The site on this thioredoxin, from an unclassified Coraliomargarita, poses a mixed chemical problem. An exposed tryptophan, a cysteine and an isoleucine form a nonpolar patch beside a loop whose backbone is open to hydrogen bonding, while acidic residues and an arginine lie close by. A nanobody has to cover the greasy part without leaving the nearby polar groups buried and unpaired.

Target sequence: MKNIHHIQSASELDTIIQHSTQPVVVDYWAPWCGPCKALNPILESAADELGDEAIIAKVNIDEHPQLARKNDVGSIPTLFYFNKGRIRHRSTGITDRSGIVTRVRSYATASEPQAV

Starting nanobody: QVQLQESGGGLVQAGGSLRLSCAASGSISSISLMGWYRQAPGKQRELLASITSSGKPIYADSVKDRFTISRDNAKNTVYLQINSLKPEDTAVYYCNSRGLGPRGRLIDYWGQGTQVTVSS

Backbone model:
């Protein structure tokens, strides 16, 4: 099973973003969106490569129309990259697997606090 | 362009029922989400229900036991059955659909609305 979460509520998404120890990639999509459907296999391939290095959260805007509006999603597909609850990058449109993986790994290497 | 036409509103006594209809026409080939909103005077427009292209209904908590959304894809029409109506359900009811514009921009389409008035 890939580390892909199909979001069922706004609170589930917030919990994942705020409390995950690894980067979170949030995909806003819709089933009637051709480019979103083209992104799906790319995103699954990235998730397979990343394994536990990242959490992928998919938000179907048909099922969560107000969540997309709350986060200023005006275009789809849109990917948000979070690390430790902070947004690091946002992109719209199709990207390839290596672009996703490289960004996730770049954000994951942000220095951890050293033990005092 | 997508055009939405609501019908089925009117005056109804408390406890009654209405069935609202929304017919979609125009450039509808890529539209899969349709929904119903309402707006009472002086209040914000609120989502009541939506239905996905696969037929999955989604309801606001305030209406989920009283309202039923359905769609007929052959007619490009979505319906809202509204039961056990209360005076506080009085509002203009709007049909909504979402389309995809240039570069993946989300575009909302709205009907002109149909008035529902619930008397005590």
């Amino acid at each position: 099973m890939k580390n892909i979460h199909h979001i069922q509520s706004a609170s589930e998404l917030d919990t994942i973003i705020q409390h995950s120890t690894q980067p979170v990639v949030v995909d806003y999509w819709a089933p009637w969106c051709g480019p979103c459907k083209a992104l799906n296999p790319i995103l699954e391939s990235a998730a397979d490569e990343l394994g536990d290095e990242a959490i992928i959260a998919k938000v179907n805007i048909d099922e969560h129309p107000q969540l997309a509006r709350k986060n200023d999603v005006g275009s789809i597909p849109t990917l948000f990259y979070f690390n430790k609850g902070r947004i690091r990058h946002r992109s719209t449109g199709i990207t390839d697997r290596s672009g996703i993986v490289t960004r996730v790994r770049s954000y994951a290497t942000a220095s951890e606090p050293q033990a005092v | 362009q997508v055009q939405l036409q609501e019908s089925g509103g009117g005056l109804v006594q408390a406890g009654g029922s209405l069935r609202l209809s929304c017919a979609a026409s125009g450039s509808i080939s890529s539209i899969s989400l349709m929904g119903w909103y309402r707006q009472a005077p002086g209040k914000q427009r609120e989502l009541l229900a939506s239905i996905t292209s696969s037929g999955k209904p989604i309801y606001a908590d305030s209406v989920k036991d009283r309202f039923t959304i359905s769609r007929d894809n052959a007619k490009n029409t979505v319906y809202l059955q509204i039961n056990s109506l209360k005076p506080e359900d009085t509002a203009v009811y709007y049909c909504n659909s979402r389309g995809l514009g240039p570069r993946g921009r989300l575009i909302d389409y709205w009907g002109q609305g149909t008035q529902v008035t619930v008397s005590s």

Numbering runs sequentially along each chain and follows no antibody scheme. At the start, the binder's CDR3 lies against the target's Trp32, Cys33, Ile61, Gly74, Ile76 and Arg69, while CDR1 and CDR2 meet its Trp32, Asp62 and Glu63. All the structures and effects on binding described here are computed, and none has been measured. Each trial makes one edit to the running best.

## Trial 1: Gly99 to Ser

The binder's Gly99, in CDR3, only grazes the target's Trp32. Changing it to Ser is predicted to be beneficial, and Ser99 joins the running best. The serine makes no lasting contact with the target, and the binder's Arg98 comes away from Trp32. The contacts do not explain the gain, though replacing a flexible glycine may steady the loop.

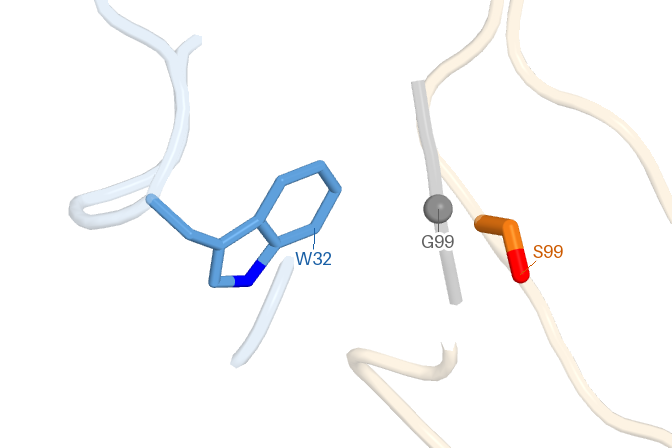
Gly99 to Ser near the target's Trp32, with the old side chain in gray, the new one in orange and target residues in blue. Throughout, dashed lines are the polar contacts of just the one model drawn; the description keeps to bonds found in a majority of the models.

## Trial 2: Asp108 to Glu

Asp108, in the binder's CDR3, forms a salt bridge with the target's Arg69. With Glu here the design ranks worse, and Asp stays. The bridge disappears, as does the contact between the binder's Arg98 and Arg69. The charge is unchanged, so the extra methylene probably carries the carboxylate out of position.

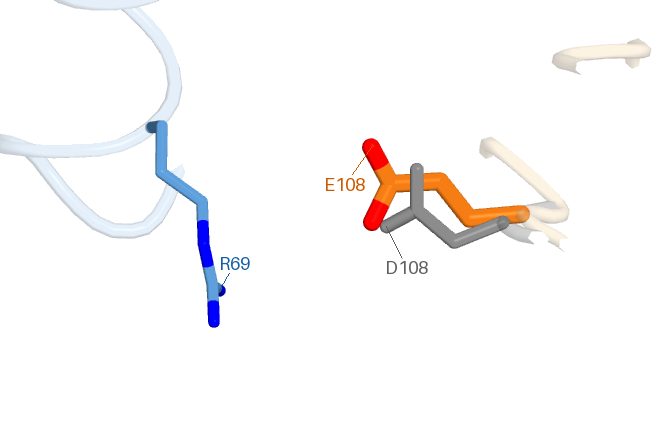
Asp108 to Glu, shown with the target's Arg69.

## Trial 3: Arg98 to Phe

The binder's Arg98 rests against the target's Arg69, bringing like charges together. Replacing it with Phe is predicted to be neutral, and the edit is not kept. The ring lies against the target's Pro65 and Arg69. The binder's Leu33 also reaches Pro65, while its framework Leu47 leaves the target's Gln66. Relief from repulsion may be offset by this rearrangement.

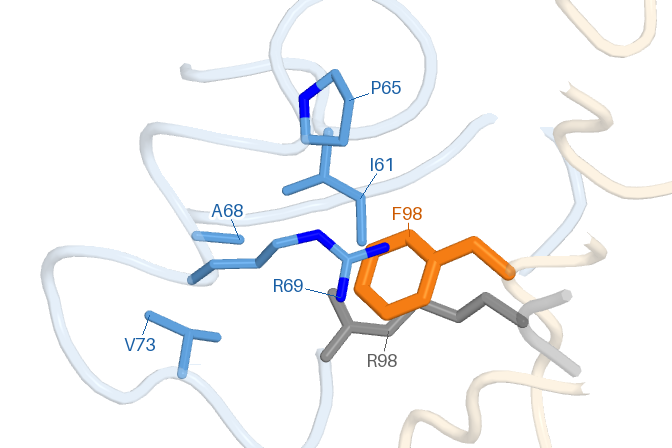
Arg98 to Phe among the target's Ile61, Pro65, Ala68, Arg69 and Val73.

## Trial 4: Ser53 to Glu

In CDR2, the binder's Ser53 hydrogen bonds to the target's Asp62. The Glu variant is predicted to bind more weakly and is set aside. Glu53 finds no stable partner, and the binder's Arg98 slips off the target's Arg69. A hydrogen bond donor has become a carboxylate facing another carboxylate, which is likely unfavorable.

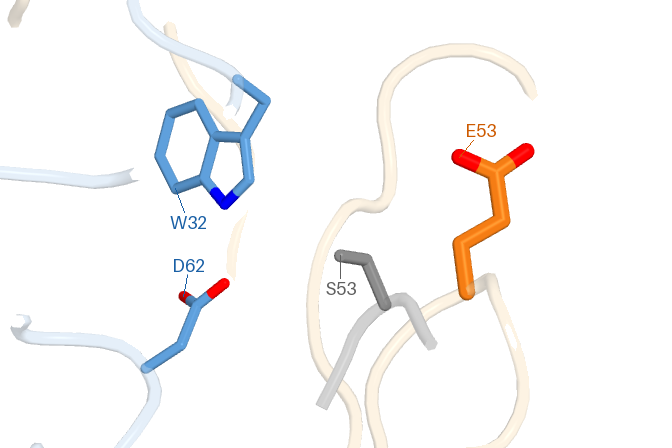
Ser53 to Glu, with the target's Trp32 and Asp62.

## Trial 5: Leu106 to Val

The binder's Leu106 nestles among the target's Trp32, Ile61, Gly74 and Ile76, and the backbones of Leu106 and Gly74 share a hydrogen bond. Shortening it to Val lowers predicted affinity, so Leu remains.

Valine keeps the backbone bond and still meets Trp32 and Ile76, but no longer reaches Ile61, and the pose shifts. The binder's Leu33 and Arg98 move onto Trp32, with Arg98 also forming a salt bridge to the target's Asp62. Its Leu47, Thr52 and Ile58 lose the target's Gln66, Asp62 and Glu63, respectively. Leucine's reach seems to help seat the whole nanobody.

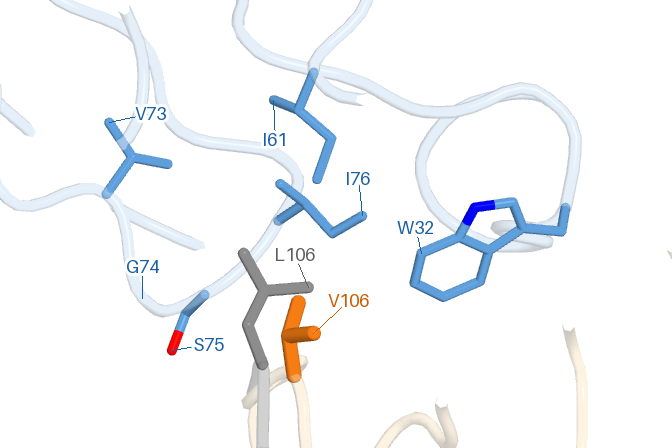
Leu106 to Val amid the target's Trp32, Ile61, Val73, Gly74, Ser75 and Ile76.

## Trial 6: Leu100 to Phe

Leu100, in the binder's CDR3, covers the nonpolar patch made by the target's Trp32, Cys33 and Ile76. The edit to Phe is predicted to be strongly deleterious and is dropped. The nanobody can no longer be placed reliably, so there are no new contacts to interpret. A rigid aromatic ring may be too bulky for this spot.

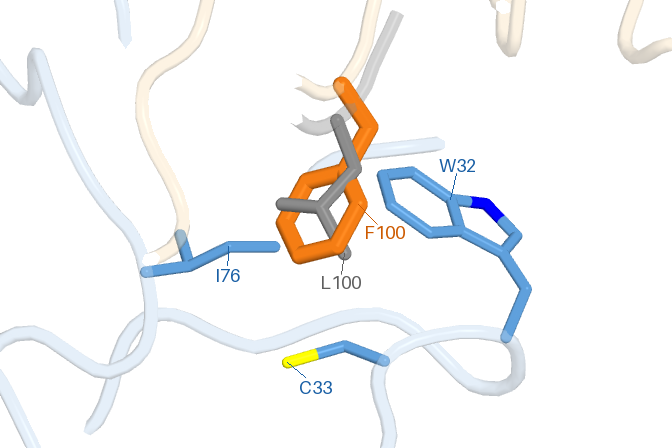
Leu100 to Phe, with the target's Trp32, Cys33 and Ile76.

## Trial 7: Ser53 to Ala

This edit removes the hydroxyl from the binder's Ser53, the hydrogen bond partner of the target's Asp62. The design ranks worse, and Ser is retained. Ala53 has no persistent contact, and CDR3 loosens too: Arg98 leaves the target's Arg69, and Leu100 leaves its Cys33 and Ile76. Since both Ala and Glu lose the bond and lose ground, the hydroxyl itself probably matters.

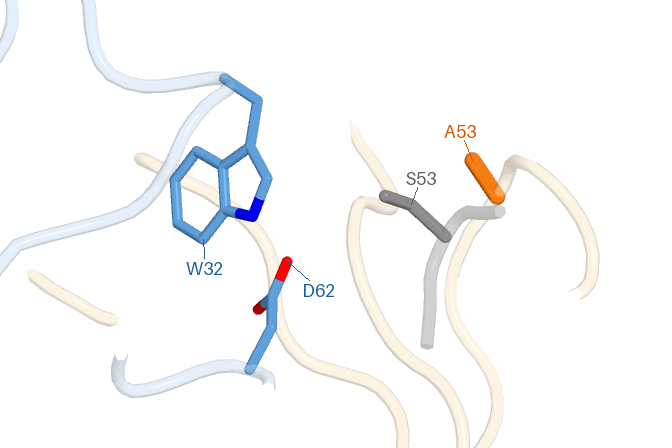
Ser53 to Ala beside the target's Trp32 and Asp62.

## Trial 8: Ser32 to Met

The binder's Ser32, in CDR1, sits against the target's Trp32. With Met in its place the design ranks far worse, and the running best is unchanged. No dependable pose emerges. Methionine is often a good partner for an aromatic ring, and without a trustworthy structure the cause remains unclear.

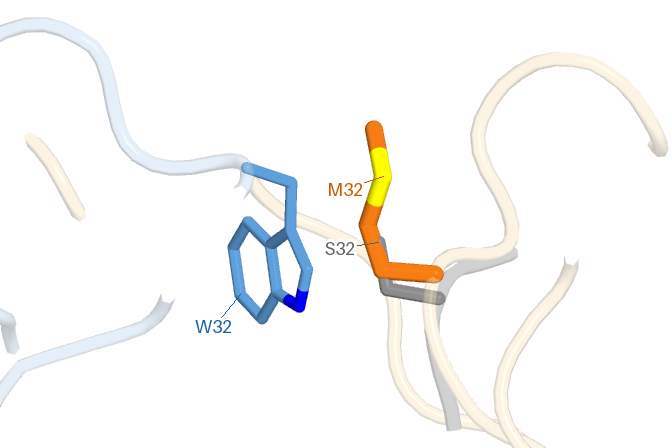
Ser32 to Met in the binder, next to the target's Trp32.

## Trial 9: Arg98 to Lys

The binder's Arg98, which leans on the target's Arg69 despite their shared charge, now becomes Lys. Predicted affinity is lower, so Arg stays. Lys98 makes no sustained contact, and the binder's Leu47, Thr52 and Ile58 let go of the target's Gln66, Asp62 and Glu63. As Phe is tolerated, the position may favor a flat group, whether guanidinium or ring, that can lie against Arg69.

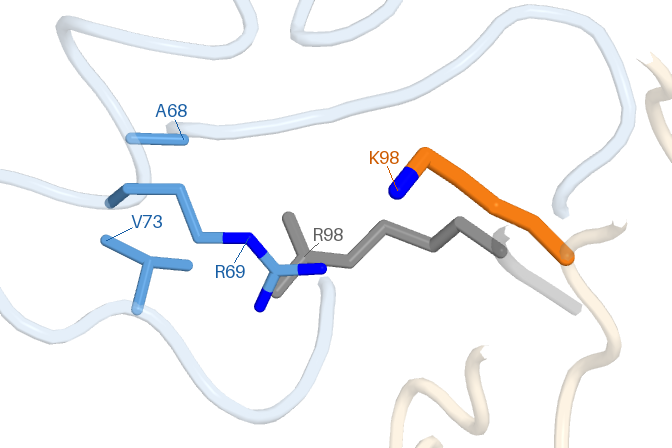
Arg98 to Lys near the target's Ala68, Arg69 and Val73.

## Trial 10: Gly104 to Thr

The binder's Gly104, in CDR3, makes a main-chain hydrogen bond with the backbone of the target's Ile76. Thr ranks about the same and is not carried forward. It preserves that bond, touches the target's Pro35, and adds hydrogen bonds to its Ser75 and the Ile76 backbone. These additions may only repay the cost of displacing water and constraining a glycine position.

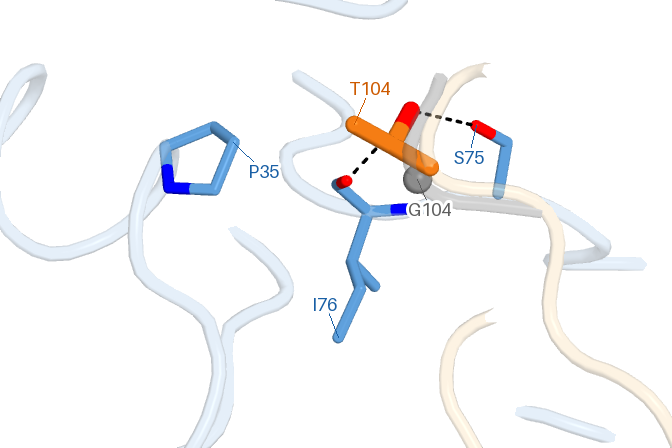
Gly104 to Thr, with the target's Pro35, Ser75 and Ile76.

## Trial 11: Ser54 to Lys

Ser54, in the binder's CDR2, has no regular contact with the target. Changed to Lys, the design is predicted to bind much more tightly and becomes the running best. Yet Lys54 only brushes the target's Asp62, so direct contacts cannot account for so large a gain. Longer-range attraction to the target's acidic Asp62 and Glu63 is a plausible explanation.

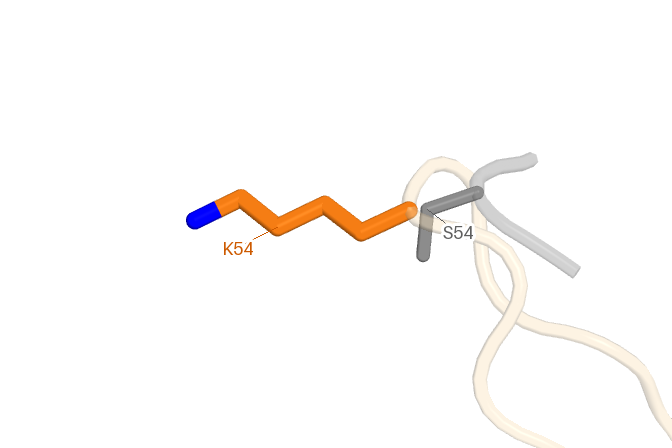
Ser54 to Lys, with no target residue near enough to be drawn.

## Trial 12: Leu100 to Ile

The binder's Leu100, lying across the target's Trp32, Cys33 and Ile76, is exchanged for its isomer Ile. This is predicted to be deleterious, and Leu is kept. Isoleucine touches the same residues, so the contacts alone do not explain the loss. Branching closer to the backbone may make for a poorer fit.

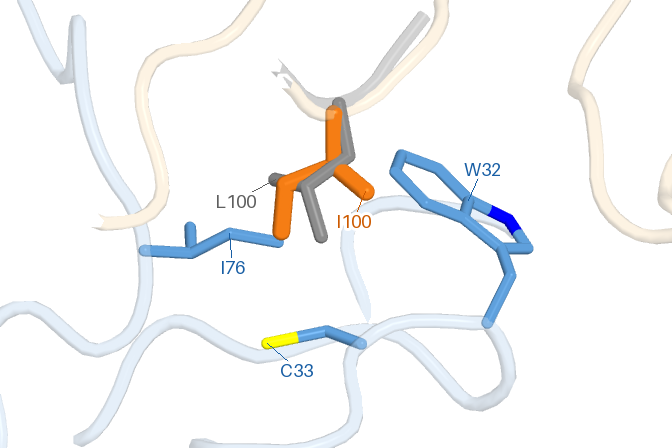
Leu100 to Ile against the target's Trp32, Cys33 and Ile76.

## Trial 13: Leu100 to Glu

Here Glu replaces the binder's Leu100 over the target's Trp32, Cys33 and Ile76. Predicted affinity is much lower, and the edit is discarded. Glu100 holds on to Trp32 alone, and the binder's Leu33 loses the target's Asp62. The nonpolar patch probably offers a carboxylate little in return for the water it would have to shed.

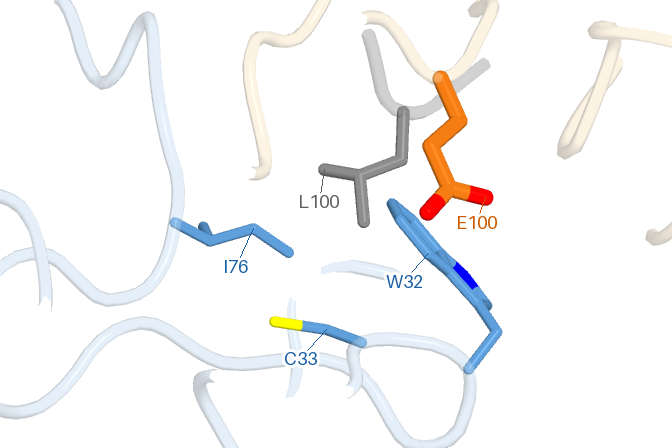
Leu100 to Glu, shown with the target's Trp32, Cys33 and Ile76.

## Trial 14: Ser32 to Asp

The binder's Ser32, in contact with the target's Trp32, is changed to Asp. The predicted effect is neutral, and Ser stays. Aspartate meets the same tryptophan and gains no other partner. Its charge may remain in solvent, which would explain why it is tolerated, though not why Met fares so poorly.

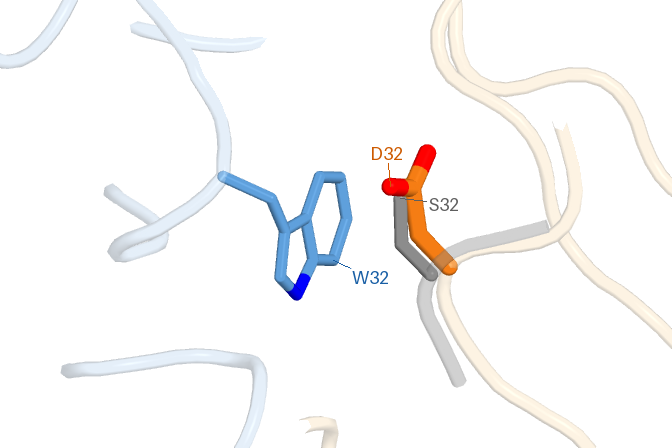
Ser32 to Asp in the binder, beside the target's Trp32.

## Trial 15: Gly104 to Gln

Gln replaces the binder's Gly104, whose backbone pairs with that of the target's Ile76. The design ranks far worse, so Gly remains. The backbone bond survives and Gln104 touches the target's Pro35, but the extra hydrogen bonds seen with Thr are absent. A side chain here may carry a cost that Thr recovers and the longer Gln does not.

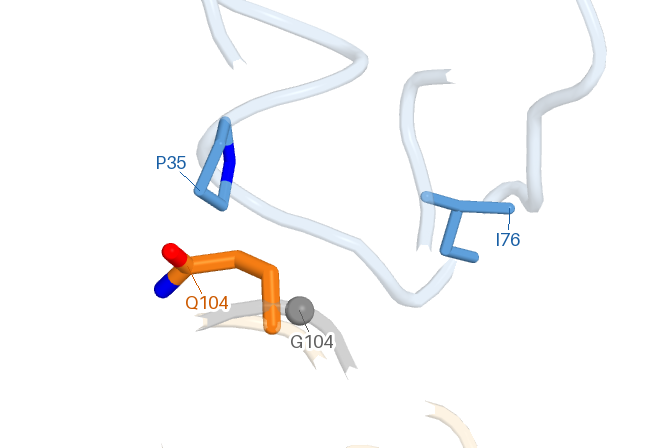
Gln in place of Gly104, with the target's Pro35 and Ile76.

## Trial 16: Leu100 to Val

The binder's Leu100, spanning the target's Trp32, Cys33 and Ile76, is shortened to Val. The variant is predicted to bind much more weakly and is not kept. Valine reaches only Trp32. Taken with Phe, Ile and Glu, this suggests that the patch selects for leucine's length and shape as well as its nonpolar character.

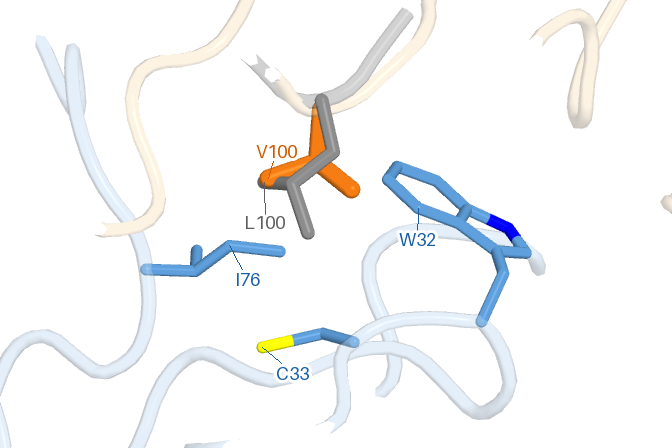
Leu100 to Val by the target's Trp32, Cys33 and Ile76.

## Trial 17: Leu33 to Ile

In CDR1, the binder's Leu33 rests against the target's Asp62. With Ile the design ranks better, and the edit enters the running best. Ile33 lies against the target's Trp32 instead. An indole ring is a more natural neighbor for a hydrocarbon side chain than a carboxylate is, which likely accounts for the gain.

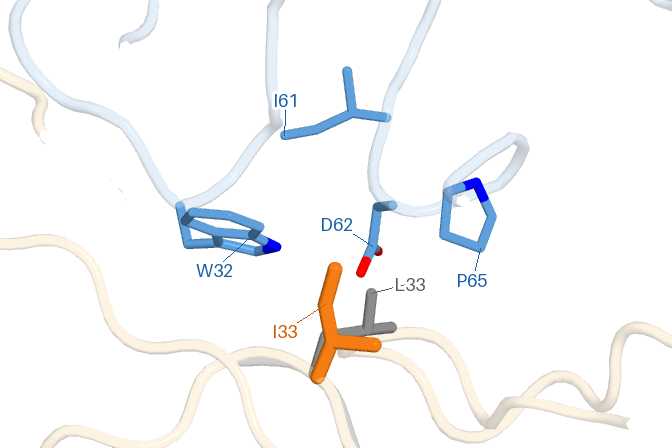
Leu33 to Ile among the target's Trp32, Ile61, Asp62 and Pro65.

## Trial 18: Ser32 to Arg

The binder's Ser32, still against the target's Trp32, becomes Arg. Predicted affinity is essentially unchanged, and Ser is retained. Arg32 simply keeps the tryptophan contact. With either charge and a long side chain tolerated, bulk alone cannot explain the Met result, although that trial used an earlier running best.

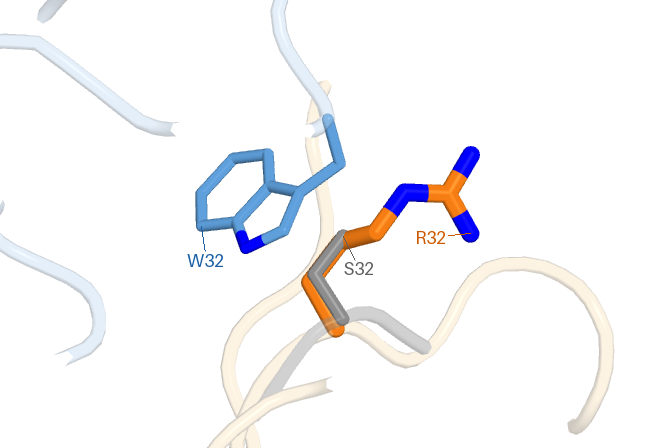
Ser32 to Arg in the binder, with the target's Trp32.

## What this target wants from a binder

The best design overall carries Gly99 to Ser, Ser54 to Lys and Leu33 to Ile. It ranks far better than the start, and its interface is predicted with confidence.

Final nanobody: QVQLQESGGGLVQAGGSLRLSCAASGSISSISIMGWYRQAPGKQRELLASITSKGKPIYADSVKDRFTISRDNAKNTVYLQINSLKPEDTAVYYCNSRSLGPRGRLIDYWGQGTQVTVSS

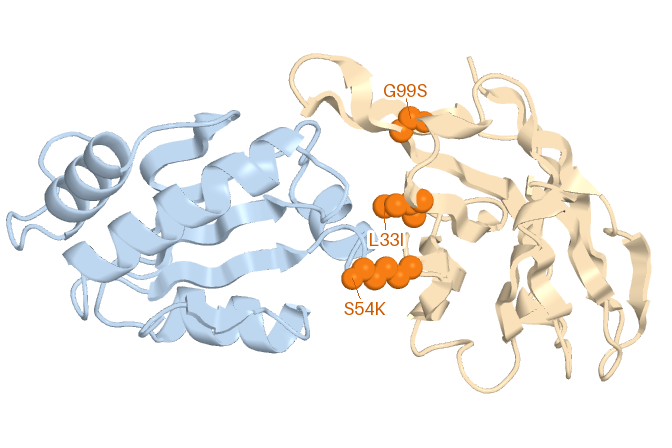
The final complex, with the target in pale blue, the binder in pale orange and side chains that differ from the start as orange spheres.

The predictions favor a closely fitted nonpolar core: the binder's Leu100 over the target's Trp32, Cys33 and Ile76, Leu106 reaching to its Ile61, and Ile33 against its Trp32. Backbone hydrogen bonds from binder positions 104 and 106 to the target's Ile76 and Gly74 hold CDR3 alongside, with Gly or Thr suiting position 104.

Around that core, they favor precisely placed polar groups. The binder's Ser53 offers a hydroxyl to the target's Asp62, and its short Asp108 pairs with the target's Arg69. That arginine also hydrogen bonds to the binder's Tyr37 and Asn96, which are untested, and accepts Arg or Phe at binder position 98. Lys54 and Ser99 are favored despite making little or no direct contact, while binder position 32 takes Ser, Asp or Arg.

In the binder, the predictions argue against reshaping or charging Leu100, shortening Leu106, lengthening Asp108 and removing the Ser53 hydroxyl, and against Lys at 98, Gln at 104 and Met at 32.